User: How can a minibinder grip a surface where exposed leucines and a strand edge lie among lysines and acidic side chains? The target is single-stranded DNA-binding protein from a Bacillota bacterium, possibly one domain of it.

Target: MILSNEVIISGKLEKILLHPDVKKRCKLFISQSLNKGKINKDDELRNVFIIIIDLNNLKEKELLKKDSYIKIIGEIESIHDLYINGAEDEFAIRPKVIERIEI

Starting binder: SEEEERAVEREIDRLVREGNVDAIVDFALGYGGYDPNEDEEGEEEPVEWQEVTVEDLIEYEEYLRNLAQRLGPEELRAFLRRIYRRYLRRRAR

Here is the predicted structure of the unmutated complex.
């Protein structure tokens, strides 16, 4: 039996925070618009996800321009196994694929 | 613990012996990297996550890669040990 652990998330990269000690570790702020086009109101509802992720090579880093749209496919990791301060409402992802997407 | 230190020393020896620049950079980034102006080992105040650009991330990795390519085996070993010991001091706080 294979146990499932797969996450796919995409959205606009709002900002990047770098871990004070582990310099491959970042927080990515990824936003998603929730205005699905059902009602034409000026409400700007959005999700903002804070993703803790280790970036292992230059190709991954080159994709992470502010305001670009990216897609991350990977596995959720337990935060308590990471050296992370103040990670209350945050999720860690071990990336398998990071790619830029066009809107 | 002393067991963890010995394991890291073996990893450092392996990295130096194999000379894999990608692996050396990954080790350095995992333990906090290198600050070329840093001589205040373990003196830093607690530091929060800092906002950076993609260009900052790339520049830092390329600096480490250049350094790993230029250092001889003895200098590289000393460099990796310094990174790990700095990481231990910061972690202990």
């Amino acid at each position: 039996m294979i146990l499932s652990n797969e996450v796919i998330i995409s959205g606009k990269l709002e900002k990047i925070l770098l871990h004070p000690d582990v310099k491959k570790r970042c927080k990515l702020f990824i936003s998603q618009s929730l205005n699905k086009g059902k009602i034409n109101k000026d409400d700007e509802l959005r999700n903002v996800f804070i993703i803790i992720i280790d970036l292992n090579n230059l190709k991954e880093k080159e994709l992470l321009k502010k305001d670009s749209y990216i897609k991350i496919i990977g596995e959720i990791e337990s935060i308590h196994d990471l050296y992370i301060n103040g990670a209350e409402d945050e999720f860690a992802i071990r990336p398998k694929v990071i790619e830029r997407i066009e809107i | 613990s002393e067991e963890e230190e010995r394991a890291v020393e073996r990893e450092i020896d392996r990295l130096v012996r194999e000379g894999n620049v990608d692996a050396i950079v990954d080790f350095a980034l995992g333990y906090g990297g290198y600050d070329p102006n840093e001589d205040e080992e373990g003196e830093e105040e607690p530091v929060e996550w800092q906002e950076v650009t993609v260009e900052d991330l790339i520049e830092y990795e390329e600096y480490l890669r250049n350094l790993a390519q230029r250092l001889g085996p003895e200098e590289l070993r000393a460099f990796l040990r310094r990174i790990y010991r700095r990481y231990l001091r910061r972690r202990a706080r």

Reply: It has to reconcile nonpolar packing, backbone hydrogen bonding and charge. All structures and binding outcomes here are computed rather than measured.

User: In the binder, what about L to A at position 29 and E to K at position 48?

Reply: The design ranks lower than the start. A29 keeps the backbone hydrogen bond to target K23 but loses leucine's packing there, a plausible cost. Binder position 48 stays peripheral.

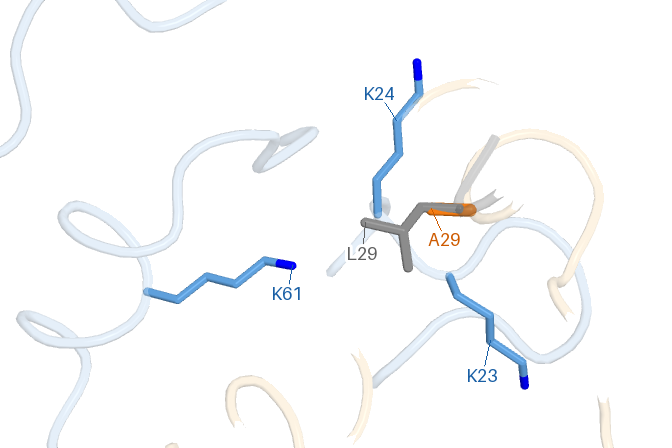
L to A at position 29, with the old side chain gray, the new orange, and target K23, K24 and K61 blue. Throughout, dashed lines are the polar contacts of just the one model drawn; the text counts only contacts that most of the models share.

User: V to T at position 47, with R to D at position 91?

Reply: Predicted binding hardly changes. T47 grazes target P20 as valine does, and D91 gives up only a marginal contact with target Y83.

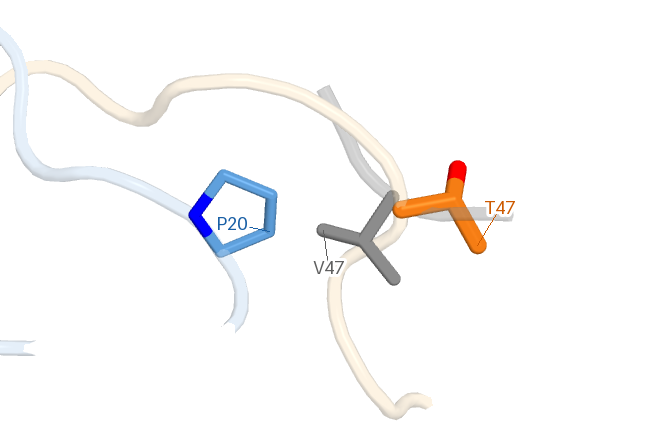
V to T at position 47, beside target P20.

User: W to F at position 49 and E to W at position 51?

Reply: A large predicted loss. In the starting loop, W49 lies against target L17 through P20 and R25 through K27, while E51 rests on target K15 and L17. The variant has no reliable placement, so the cause is unresolved.

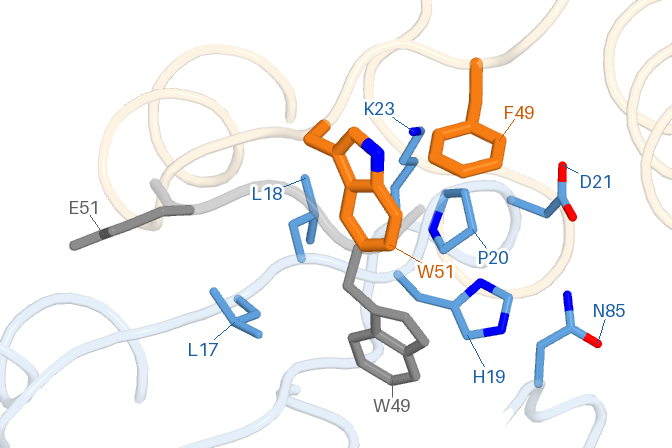
W to F at position 49 and E to W at position 51, overlaid on the earlier pose near target L17 through D21.

User: E to Q at position 48, plus E to D at position 62?

Reply: It ranks about level. Both glutamates are peripheral, skimming target P20 and L58 respectively; Q48 remains marginal and D62 makes no lasting contact.

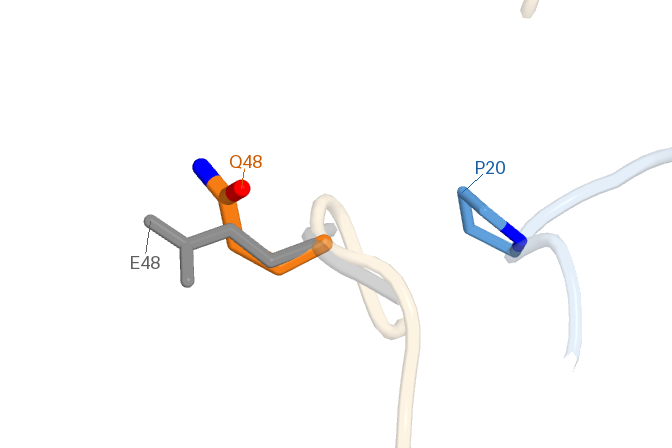
E to Q at position 48, beside target P20.

User: E to K at position 51 and L to I at position 57?

Reply: This is predicted to bind far worse. L57, on helix 4, nestles among target I16, L18, C26 and K61. Isoleucine may fit poorly, or K51 may repel target K15, but the modelled complex is too uncertain to tell.

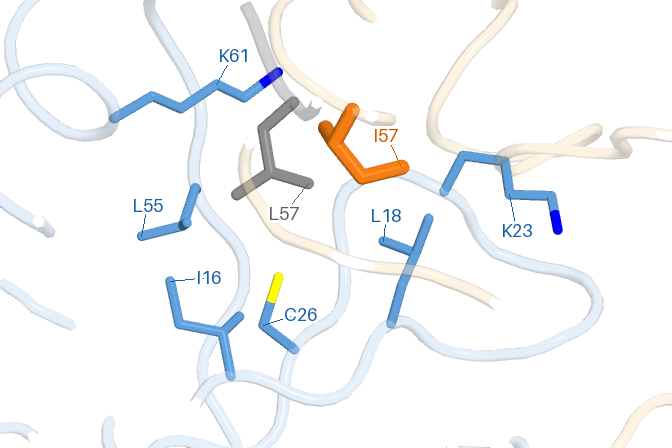
L to I at position 57, overlaid on the earlier pose near target I16, L18, C26 and K61.

User: L to V at position 29, with E to V at position 51?

Reply: It underperforms badly in silico, with no dependable binding geometry. Shorter side chains might sacrifice L29's packing against target K23 and E51's against target K15 and L17, though neither mutation is isolated.

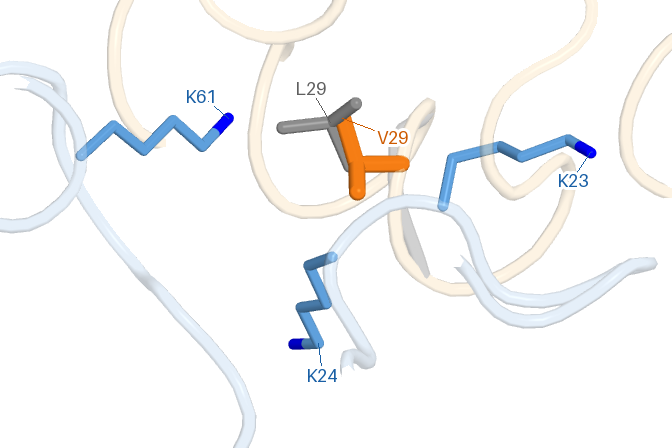
L to V at position 29, overlaid on the earlier pose near target K23, K24 and K61.

User: D to P at position 26 and E to K at position 61?

Reply: The design ranks far lower and cannot be placed confidently. The original acids form salt bridges with target K24 and K61 respectively. Neither replacement can, and proline may also distort helix 2.

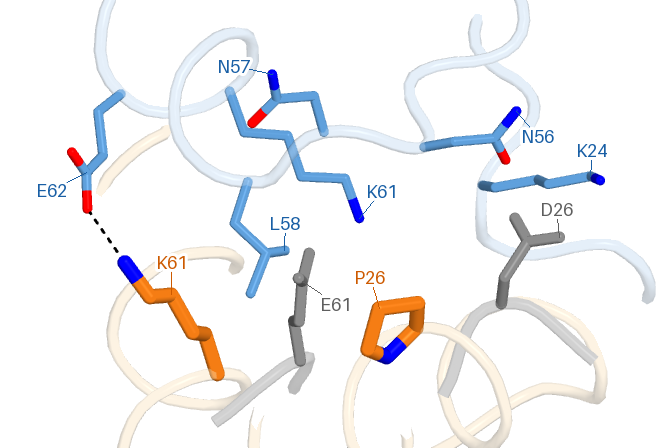
D to P at position 26 and E to K at position 61, near target K24, L58 and K61.

User: Y to R at position 60?

Reply: This ranks higher and becomes the current lead. Tyrosine leans on target K23, whereas arginine only brushes target L18 and K23, so the contacts leave the gain unexplained.

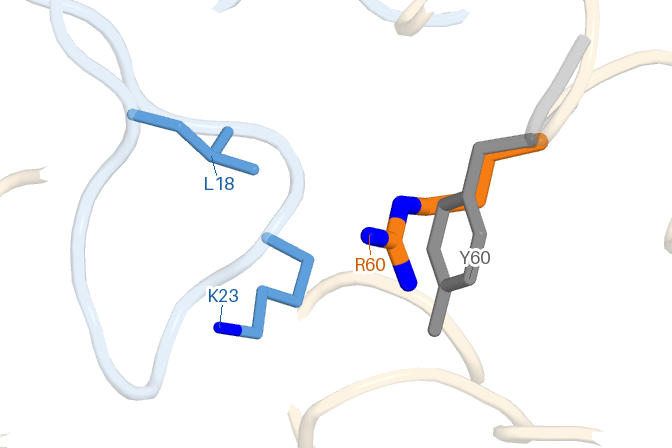
Y to R at position 60, near target L18 and K23.

User: G to Q at position 32?

Reply: It is expected to be a weaker binder than the current lead. The loop's backbone hydrogen bond to target D21 disappears, perhaps because it needs a conformation that glycine adopts more easily.

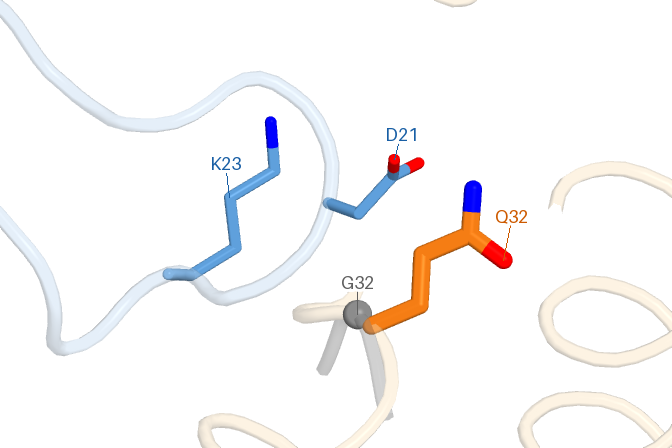
G to Q at position 32, near target D21 and K23.

User: L to M at position 29 and P to V at position 46?

Reply: The predicted loss is large. Local contacts don't explain it: M29 adds a backbone bond to target K24, and V46 packs more closely against target P20. Elsewhere, binder R90 loses its salt bridge with target D21 and approaches positively charged target K23, which may contribute.

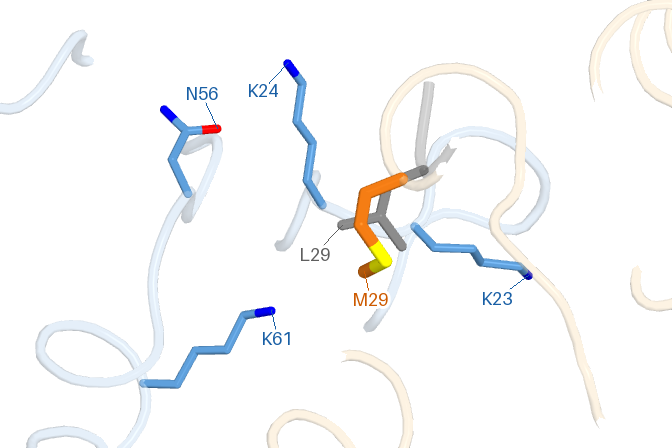
L to M at position 29, near target K23 and K24.

User: V to Q at position 54, with E to Y at position 61?

Reply: The pair outperforms the current lead in silico, and both carry forward. Unlike valine, Q54 hydrogen-bonds to the backbone of target K61 and E62. Y61 trades a salt bridge and hydrogen bond for broader packing across target N57, L58 and K61. Either could drive the gain.

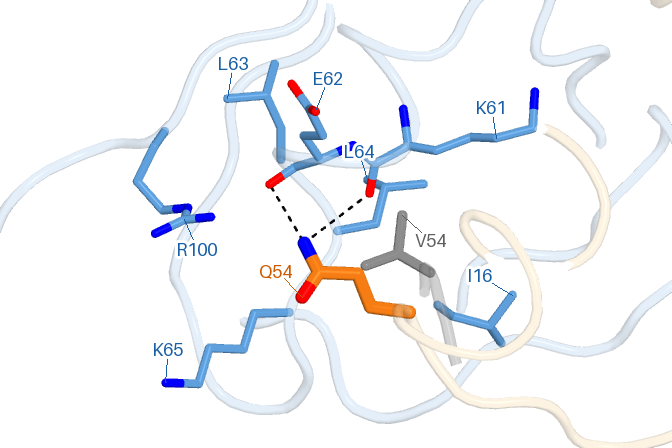
V to Q at position 54, near target K61 through K65.

User: W to E at position 49 and Q to S at position 54?

Reply: That is predicted to bind worse. E49 gains a salt bridge to target K27, and binder E55 one to target K65, but most of tryptophan's packing goes, and S54 covers less too. Charge pairs apparently don't replace that coverage.

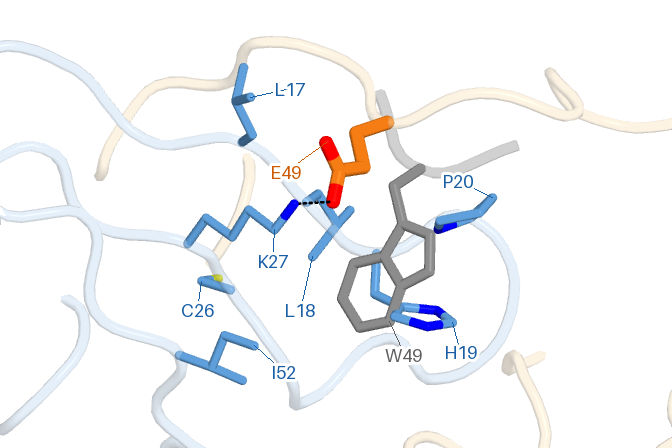
W to E at position 49, near target L17, P20 and K27.

User: L to Q at position 29, plus R to I at position 65?

Reply: It ranks lower. Q29 hydrogen-bonds to target K61 but stops packing against target K23, whose hydrocarbon stem may prefer leucine. I65 loses only a faint contact with target L58.

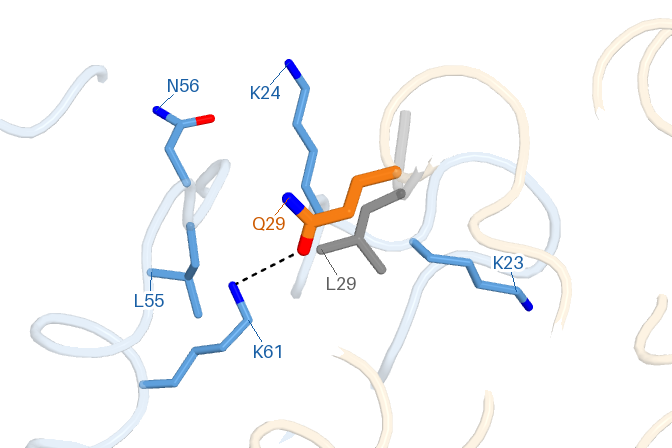
L to Q at position 29, near target K23, K24 and K61.

User: L to Y at position 57?

Reply: A much weaker binder is expected, and no trustworthy arrangement emerges. Leucine's niche among target I16, C26 and K61 probably cannot accommodate a bulky ring with a hydroxyl.

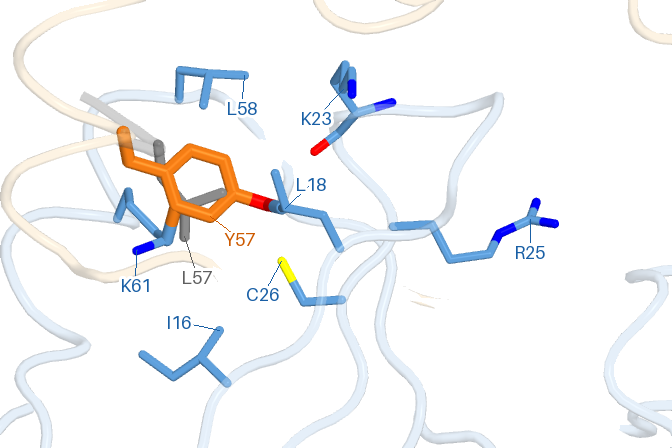
L to Y at position 57, near target I16, C26 and K61.

User: V to D at position 47 and L to R at position 67?

Reply: A predicted gain makes this the current lead. D47 still only grazes target P20, and binder position 67 stays off the interface, but binder E45 gains a salt bridge to target K23. The benefit may be indirect.

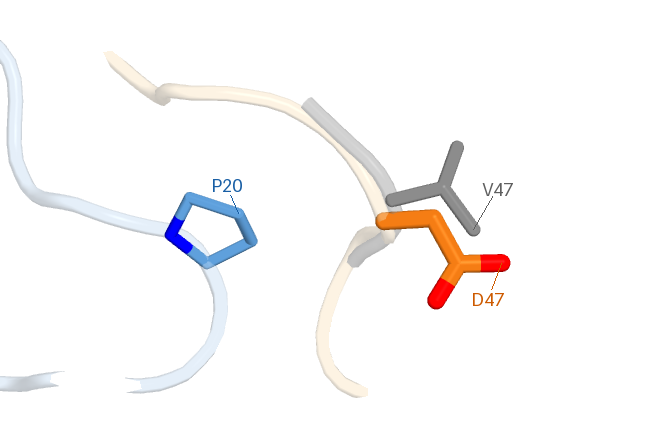
V to D at position 47, beside target P20.

User: L to A at position 29, with L to F at position 57?

Reply: This ranks far lower. A29 nearly lets go of target K23, and F57 loses target C26. Binder D26, G32 and E45 also lose their polar links, suggesting a wider shift along the target's loop.

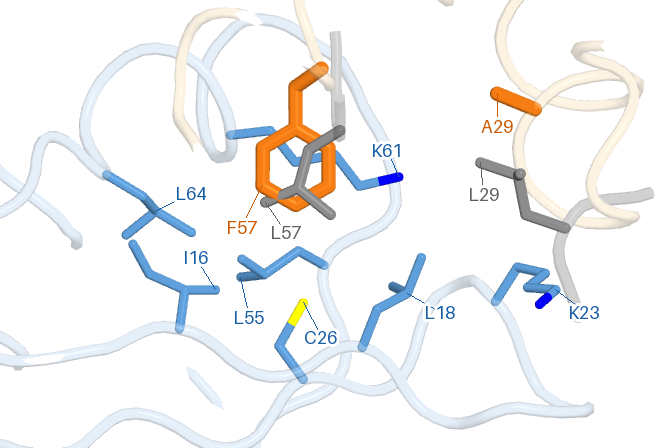
L to A at position 29 and L to F at position 57, near target I16, K23, C26 and K61.

User: Q to S at position 54 and I to V at position 58?

Reply: Predicted binding is about the same, so the current lead stands. S54 packs less but keeps the hydrogen bonds to the backbone of target K61 and E62, while V58 still meets target L58 and E62. That apparently suffices.

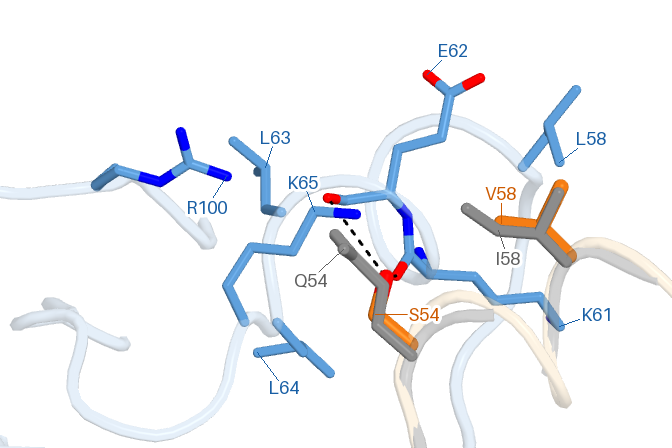
Q to S at position 54 and I to V at position 58, near target L58, K61, E62 and K65.

User: Which design is best overall?

Reply: The one carrying D47, Q54, R60, Y61 and R67 ranks far higher than the start, with a confidently predicted interface.

Final binder: SEEEERAVEREIDRLVREGNVDAIVDFALGYGGYDPNEDEEGEEEPDEWQEVTQEDLIERYEYLRNRAQRLGPEELRAFLRRIYRRYLRRRAR

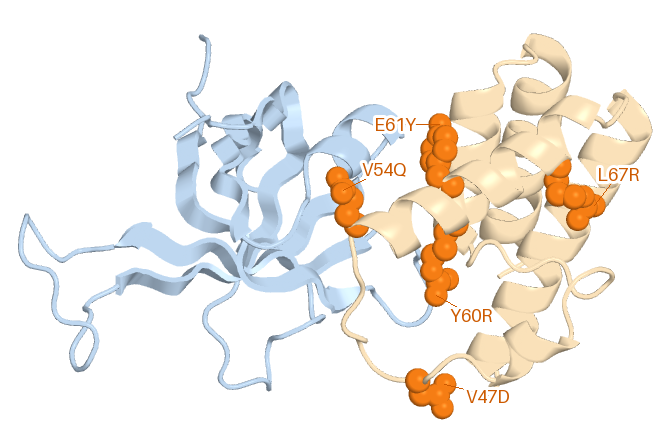
The final complex, with the target pale blue, the binder pale orange and side chains differing from the start as orange spheres.

User: What does this target want from a binder?

Reply: The predictions favor a broad aromatic, W49, over the target's strands and loop, and a compact aliphatic, L57, against target I16 and C26. Between them, binder Q50 and V52 pair backbones with target L18 and I16.

Around target D21 through K24, they favor binder L29 for packing, G32 for its backbone bond, and D26, E45 and R90 for complementary charge. Along the target's helix, they favor a hydrogen-bond donor at binder position 54 together with Y61, beside a branched nonpolar residue at 58. Binder R60 is preferred to tyrosine for unclear reasons, and D47 and R67 are supported only as a pair.

They argue against rings at binder position 57 and glutamine at 32. Every design replacing binder D26, L29, W49 or E51 also ranks lower, although each carries a second mutation, so individual blame remains uncertain.